# Mutations in a nanobody designed against 5-hydroxyisourate hydrolase

The target was 5-hydroxyisourate hydrolase: MASGMRSPITSHVLDAQRGQPAQGVRVELKRENPSTQSWDFVSTDTTNKDGRAVALLPPGSQVEPGLYVMRFYTQAYFTELDQKSFYPFVEVHFCVDQPSDHYHIPLLLSSHSYTTYRGS

The starting nanobody, numbered sequentially along its chain, was: QLQLQESGPGLVKPSETLSLTCTVSGGSTRSIIDYDGWIRQPPGKGLEWIGHIINGESAHYNPSLENRVTISVDTSKNQFSLKLSSVTAADTAVYYCARILIYYDDDDSYFEYYRGQGTLVTVSS

The two are predicted to dock like this:
């Protein structure tokens, strides 16, 4: 286990229709600027062959507290598979309260539904 | 390893209800979330998500089918089912059941996906 040597924010995307990792999903991370309430770009990554976005922040770094949004470019993913998706993209908002915690944002993806959850 | 097998009639008359059962067998797992669902593939077309039920409690359906579809779970028989009412020829497809098991370990997620081999259902008078 290399928890201290991984990005403090990660994601994992499963294509629930095909039963396999969703490789090639672009992911964009932003943080709300509390003074302006605008969204500042933080990083971008693309899910690897295991469906994981592992390089959103430097390994072993601490995450700045605040309100974050992760955008998954899911329509582009389904378009490459010659499928239509109801969603042009999926956004998952989450709060970071503890800078030393790891934040994992999983996404179970189908053409007309998505599911995310926070484990304990 | 889990194994999933669809069962039910392969021929359904128009306006009737398509009814399929998925029987799950095999080893046990320690997942935190069970996602039981149905997908279909009409002839010459791509996969279409029908719907799923989460932990036997929360069902969600493709909006284009929502008024005609029900997914239910019988945990005592390790089965889940699909009912699609008022079928037409457009509902002819290979139907697959699927189960997704979700684990959360060491602040990471793991997915296990199991799908049946599929069963052709033809809607014909």
């Amino acid at each position: 286990m290399a928890s201290g040597m991984r990005s403090p924010i990660t994601s994992h995307v499963l294509d629930a229709q095909r039963g396999q990792p969703a490789q090639g999903v672009r992911v964009e991370l932003k943080r709300e600027n509390p003074s302006t309430q605008s969204w500042d770009f933080v990083s971008t990554d693309t899910t690897n062959k295991d469906g994981r976005a592992v390089a959103l922040l430097p390994p072993g770094s601490q995450v700045e507290p605040g309100l974050y949004v992760m955008r998954f470019y899911t329509q582009a993913y389904f378009t490459e598979l010659d499928q239509k998706s109801f969603y042009p993209f999926v956004e998952v908002h989450f709060c970071v309260d503890q800078p030393s915690d790891h934040y994992h944002i999983p996404l179970l993806l189908s053409s007309h539904s998505y599911t995310t959850y926070r484990g304990s | 390893q889990l194994q999933l097998q669809e069962s039910g009639p392969g021929l359904v008359k128009p306006s009737e209800t398509l009814s399929l059962t998925c029987t799950v067998s095999g080893g046990s797992t320690r997942s935190i979330i069970d996602y039981d669902g149905w997908i279909r593939q009409p002839p010459g077309k791509g996969l279409e998500w029908i719907g799923h039920i989460i932990n036997g409690e929360s069902a969600h359906y493709n909006p284009s089918l929502e008024n005609r579809v029900t997914i239910s779970v019988d945990t005592s028989k390790n089965q889940f089912s699909l009912k699609l009412s008022s079928v037409t020829a457009a509902d002819t497809a290979v139907y697959y059941c699927a189960r997704i098991l979700i684990y959360y370990d060491d602040d990471d997620s793991y997915f296990e996906y199991y799908r049946g081999q599929g069963t052709l259902v033809t809607v014909s008078s």

All structures and outcomes came from comparing computed predictions, and none was measured.

## I100M

I100, in the binder's CDR3 loop, rested against target residues L14, A16 and L108. The methionine mutant came out behind the starting design in the prediction. It could not be placed reliably on the target, so no contacts were available to explain the setback.

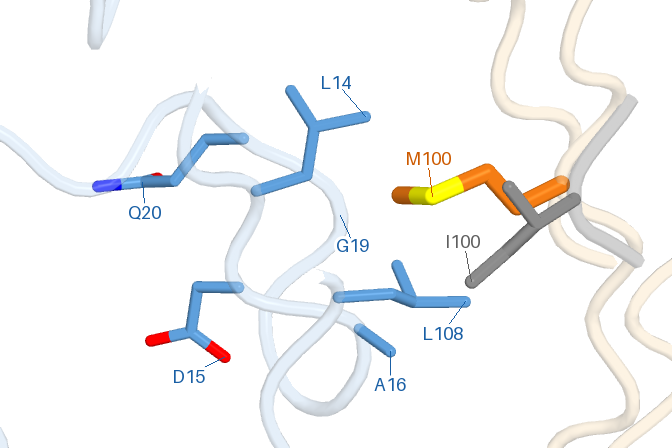
I100M near target L14, A16 and L108, with the old side chain gray, the new one orange and target residues blue. Only one of the repeated predictions is pictured each time, with dashes for its possible hydrogen bonds; the text follows the consensus of the predictions, so the two can differ.

## D107G

D107 in CDR3 made a backbone hydrogen bond to target H102. With glycine there, the prediction was about level, and the starting design remained the incumbent. G107 only grazed target R6, H102 and H104, and binder D108 lost its hydrogen bond to H104. These bonds apparently mattered little in this setting.

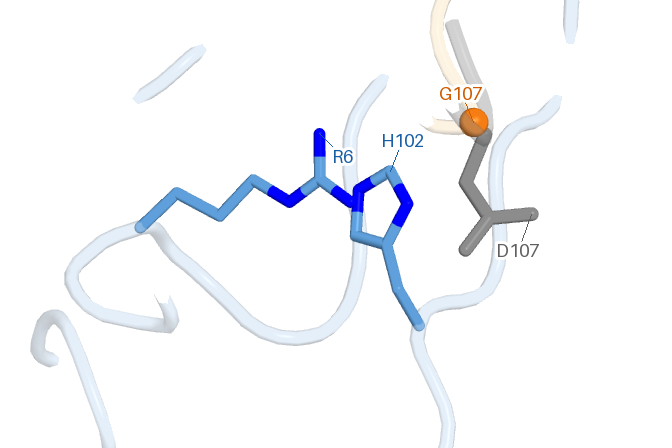
D107G beside target R6 and H102.

## Y35L

Y35 in CDR1 lay against target L108. The leucine mutant came out far ahead and became the incumbent.

L35 kept that contact while its surroundings shifted. Binder H52, I100 and I102 gained contacts with target A16, G19 and L14, respectively, although others were lost, including that of binder F111 with target L108. A smaller, nonpolar side chain probably let the binder settle better against this hydrophobic patch.

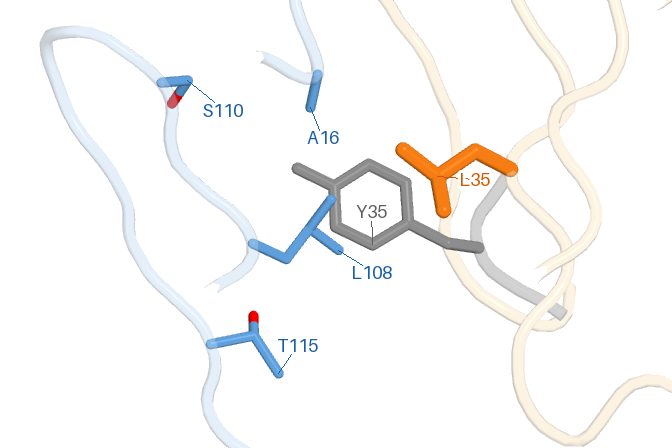
Y35L among target A16, L108, S110 and T115.

## D107G with Y35L

In the new incumbent, binder D107 touched target H102 as well as forming a backbone hydrogen bond to it. Glycine fell behind in the prediction. The bond survived, but the packing against H102 disappeared, as did the contacts gained with Y35L. A more flexible loop may have unsettled that fit, despite a new salt bridge from binder D108 to target R6.

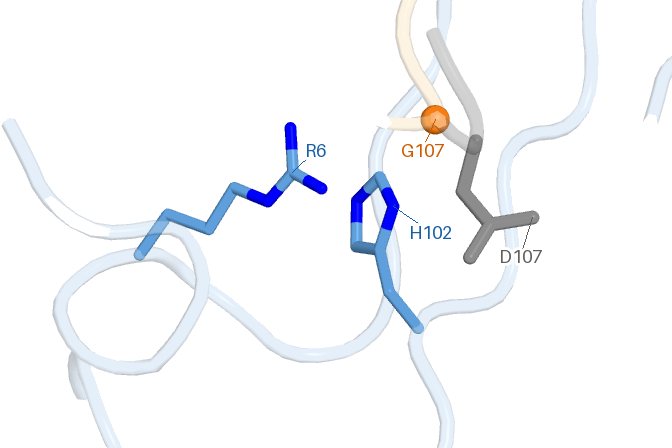
D107G with target R6 and H102 nearby.

## I102W

I102 in CDR3 touched target L14, L108 and Y117. The prediction put tryptophan behind the incumbent. W102 kept L108 and reached target P106, but gave up L14 and Y117, suggesting that the broad ring fitted this site less well than a compact, branched side chain.

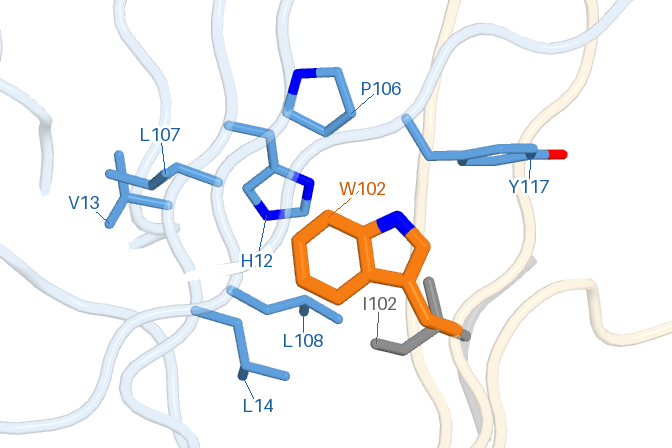
I102W among target L14, P106, L108 and Y117.

## I100Y

Binder I100 now sat against target A16 and G19. The tyrosine mutant finished far behind. Y100 added hydrogen bonds to the backbone of target D15 and A16 and touched L108, but binder I32, H52 and I102 lost contact with target Y117, A16 and L14, respectively. The rigid ring seemed to make its own contacts at the expense of others.

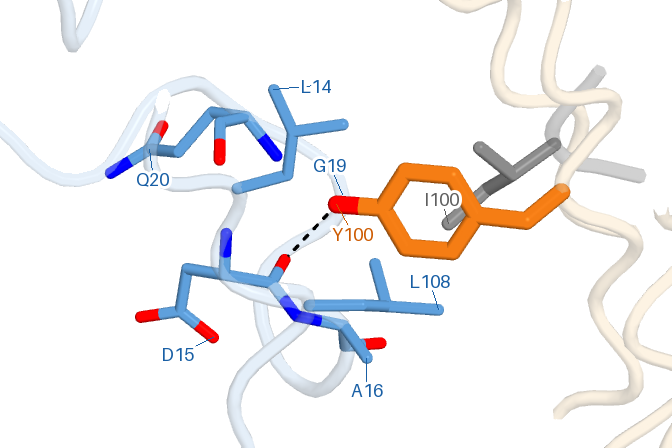
I100Y near target D15, A16, G19 and L108.

## F111H

The ring of F111 in CDR3 nestled against target H12, L14, Q20 and P21. Histidine left the design far behind the incumbent, with no dependable model of the complex. Its smaller, more polar ring was probably a poor substitute against the leucine and proline.

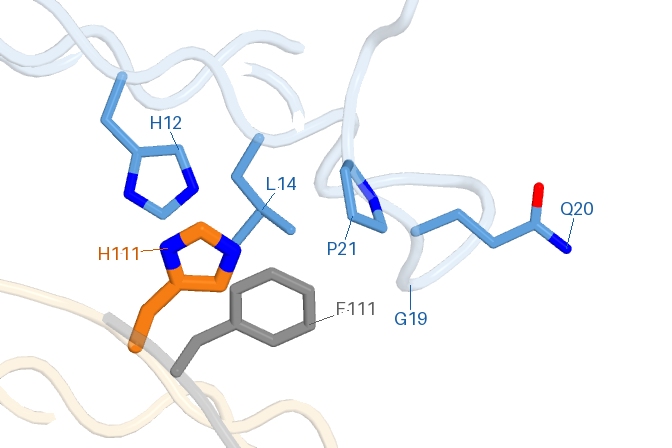
F111H beside target H12, L14, Q20 and P21.

## D108L

D108 in CDR3 formed a salt bridge with target R52. The leucine mutant came out far behind, and its position on the target was uncertain. Leucine cannot pair with arginine's positive charge, making loss of the salt bridge a likely cause.

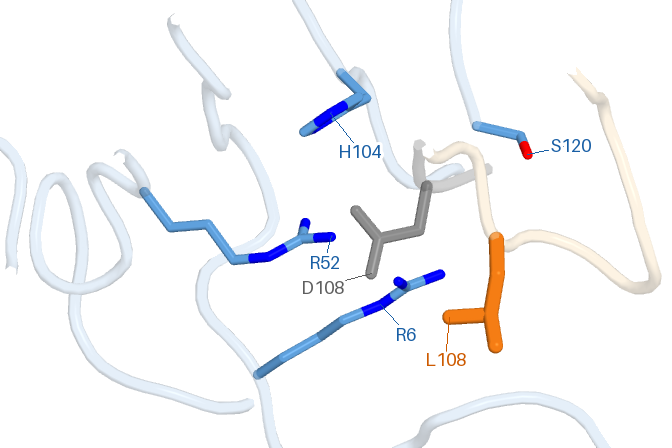
D108L near target R6, R52 and H104.

## Y104P

Binder Y104, in CDR3, hydrogen-bonded to the backbone of target H104 and lay across that residue, P106, Y117, R118 and G119. With proline, the mutant dropped far behind. No convincing complex emerged. Proline removed both the aromatic ring and its hydroxyl while restricting the backbone, and any of these changes could have been responsible.

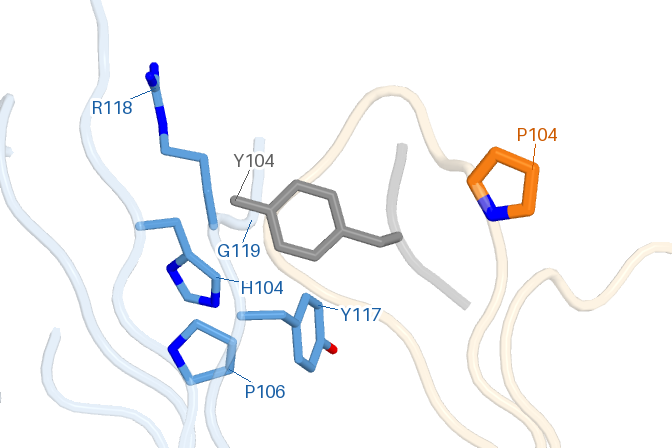
Y104P among target H104, P106, Y117, R118 and G119.

## F111L

Leucine replaced binder F111, which touched target H12, L14, Q20 and P21. This mutant trailed the incumbent by a wide margin and could not be positioned with confidence. Together with F111H, the result suggested that the site needed phenylalanine's combination of size, flatness and nonpolar character.

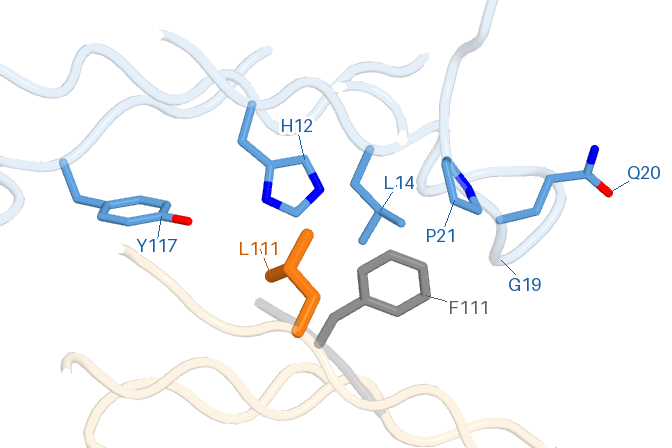
F111L beside target H12, L14, Q20 and P21.

## I100M with Y35L

With L35 present, methionine replaced binder I100 at its contact with target A16 and G19. The mutant came out ahead in the prediction, so the incumbent now carried Y35L and I100M.

M100 retained only G19, and binder F111 lost target H12, so the contacts did not explain the gain. The same mutation had fallen behind with Y35 present. Perhaps the fit around L35 could accommodate a flexible methionine at position 100, though not a rigid tyrosine.

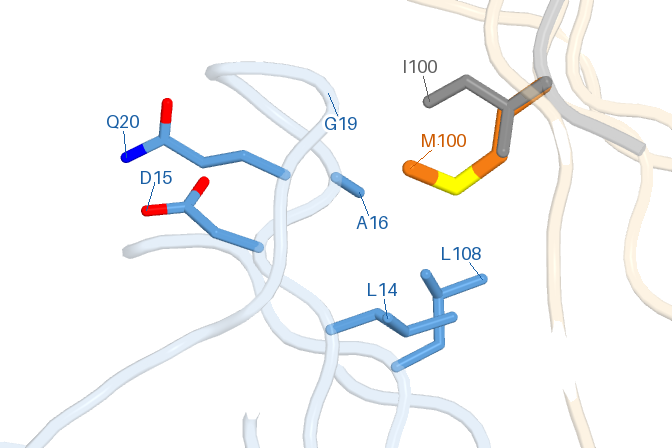
I100M near target L14, A16, G19 and L108.

## S109N

S109 in CDR3 made backbone hydrogen bonds to target H12, R52 and H104, and its hydroxyl bonded to both histidines. Asparagine came out far behind. N109 kept the R52 bond and gained a hydrogen bond and contact with target Y117, but lost both histidines. Binder Y104 also lost its bond to target H104 and its contacts with P106 and R118. The amide probably disrupted this polar network.

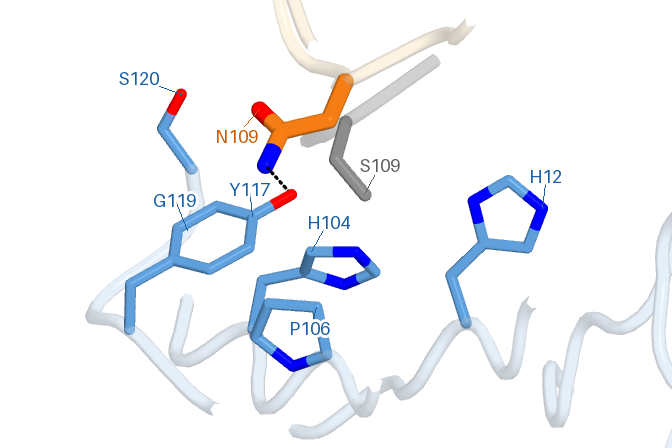
S109N among target H12, H104, P106 and Y117.

## S109D

Aspartate replaced the same binder serine, the partner of target H12, R52 and H104. The prediction placed this mutant ahead, and S109D joined the incumbent.

D109 lost the backbone bonds to the histidines, but its side chain bonded to both and to target Y117. The R52 bond persisted, and binder D108 gained a hydrogen bond to target H104. Since aspartate and asparagine are similar in size, the difference probably lay in the carboxylate's charge and its ability to accept hydrogen bonds at both oxygens.

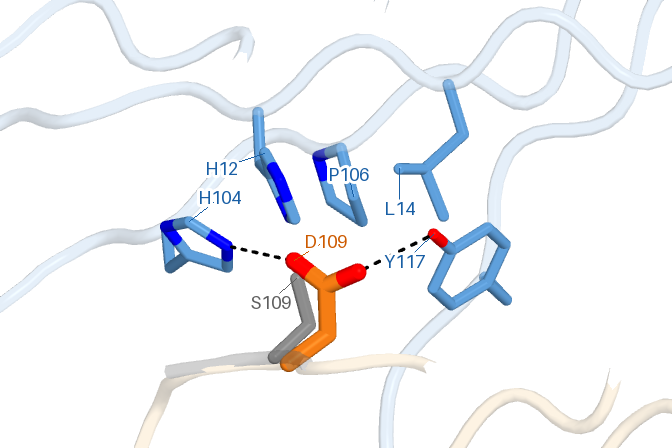
S109D among target H12, H104 and Y117.

## D107Q

Binder D107 still touched target H102 and made a backbone hydrogen bond to it. Glutamine came out roughly even and was not carried forward. Q107 stayed against H102 but traded that bond for one to target R118, plausibly an exchange of similar value.

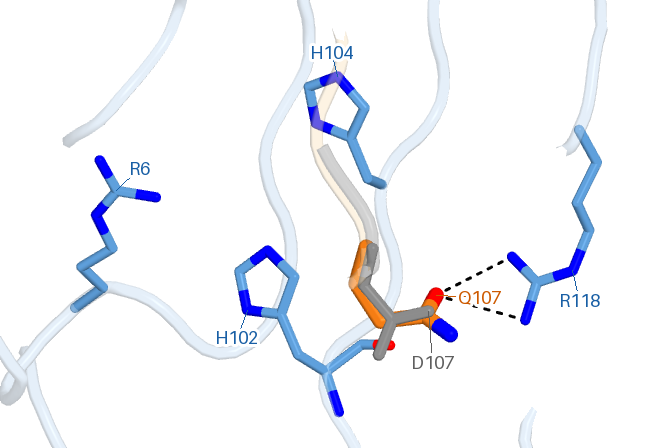
D107Q near target H102 and R118.

## G56A

G56 in CDR2 had no consistent contact with the target. The alanine mutant was neither clearly ahead nor behind, and the incumbent stood. A56 found no lasting partner either, so the added methyl group probably lay too far from the interface to matter.

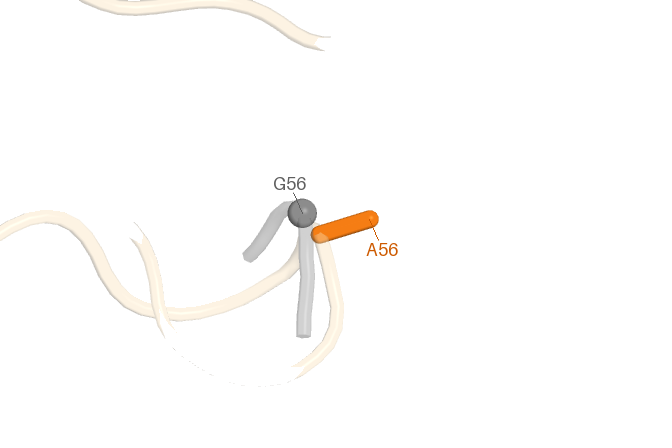
G56A, with no target residue close enough to be drawn.

## Y35L, I100M and S109D together

The best design carried these three mutations and came out far ahead of the start, with a confidently predicted interface.

Its sequence was: QLQLQESGPGLVKPSETLSLTCTVSGGSTRSIIDLDGWIRQPPGKGLEWIGHIINGESAHYNPSLENRVTISVDTSKNQFSLKLSSVTAADTAVYYCARMLIYYDDDDDYFEYYRGQGTLVTVSS

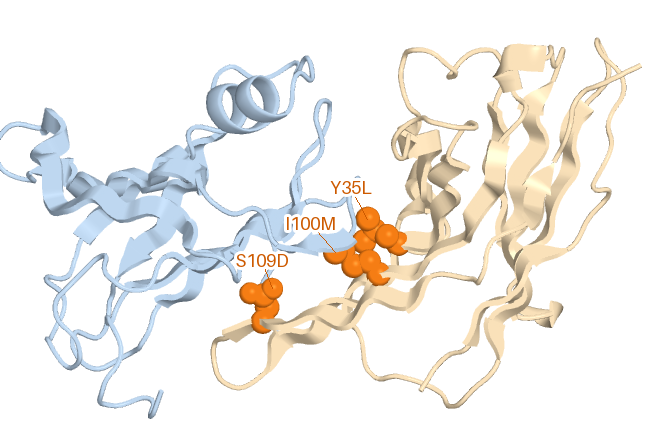
The final complex, with the target pale blue, the binder pale orange and the side chains changed by Y35L, I100M and S109D as orange spheres.

## What the predictions favored

Against the target's nonpolar patch of L14, A16 and L108, the predictions favored moderately sized aliphatic side chains: binder L35, which gave the largest gain, and I102. Methionine was preferred at binder position 100, beside target G19, but only once L35 was present. Aromatic residues fared worse at all three positions, whereas binder Y104 and F111 appeared to need their rings to cover the target surfaces around Y117 and P21, respectively.

The polar region favored acidic binder residues, with D108 paired to target R52 and D109 bonded to target H12, H104 and Y117. Binder position 107 tolerated glutamine, and position 56 tolerated alanine. The other choices to avoid in the binder were proline at 104, leucine at 108, asparagine at 109, histidine or leucine at 111 and, alongside L35, glycine at 107.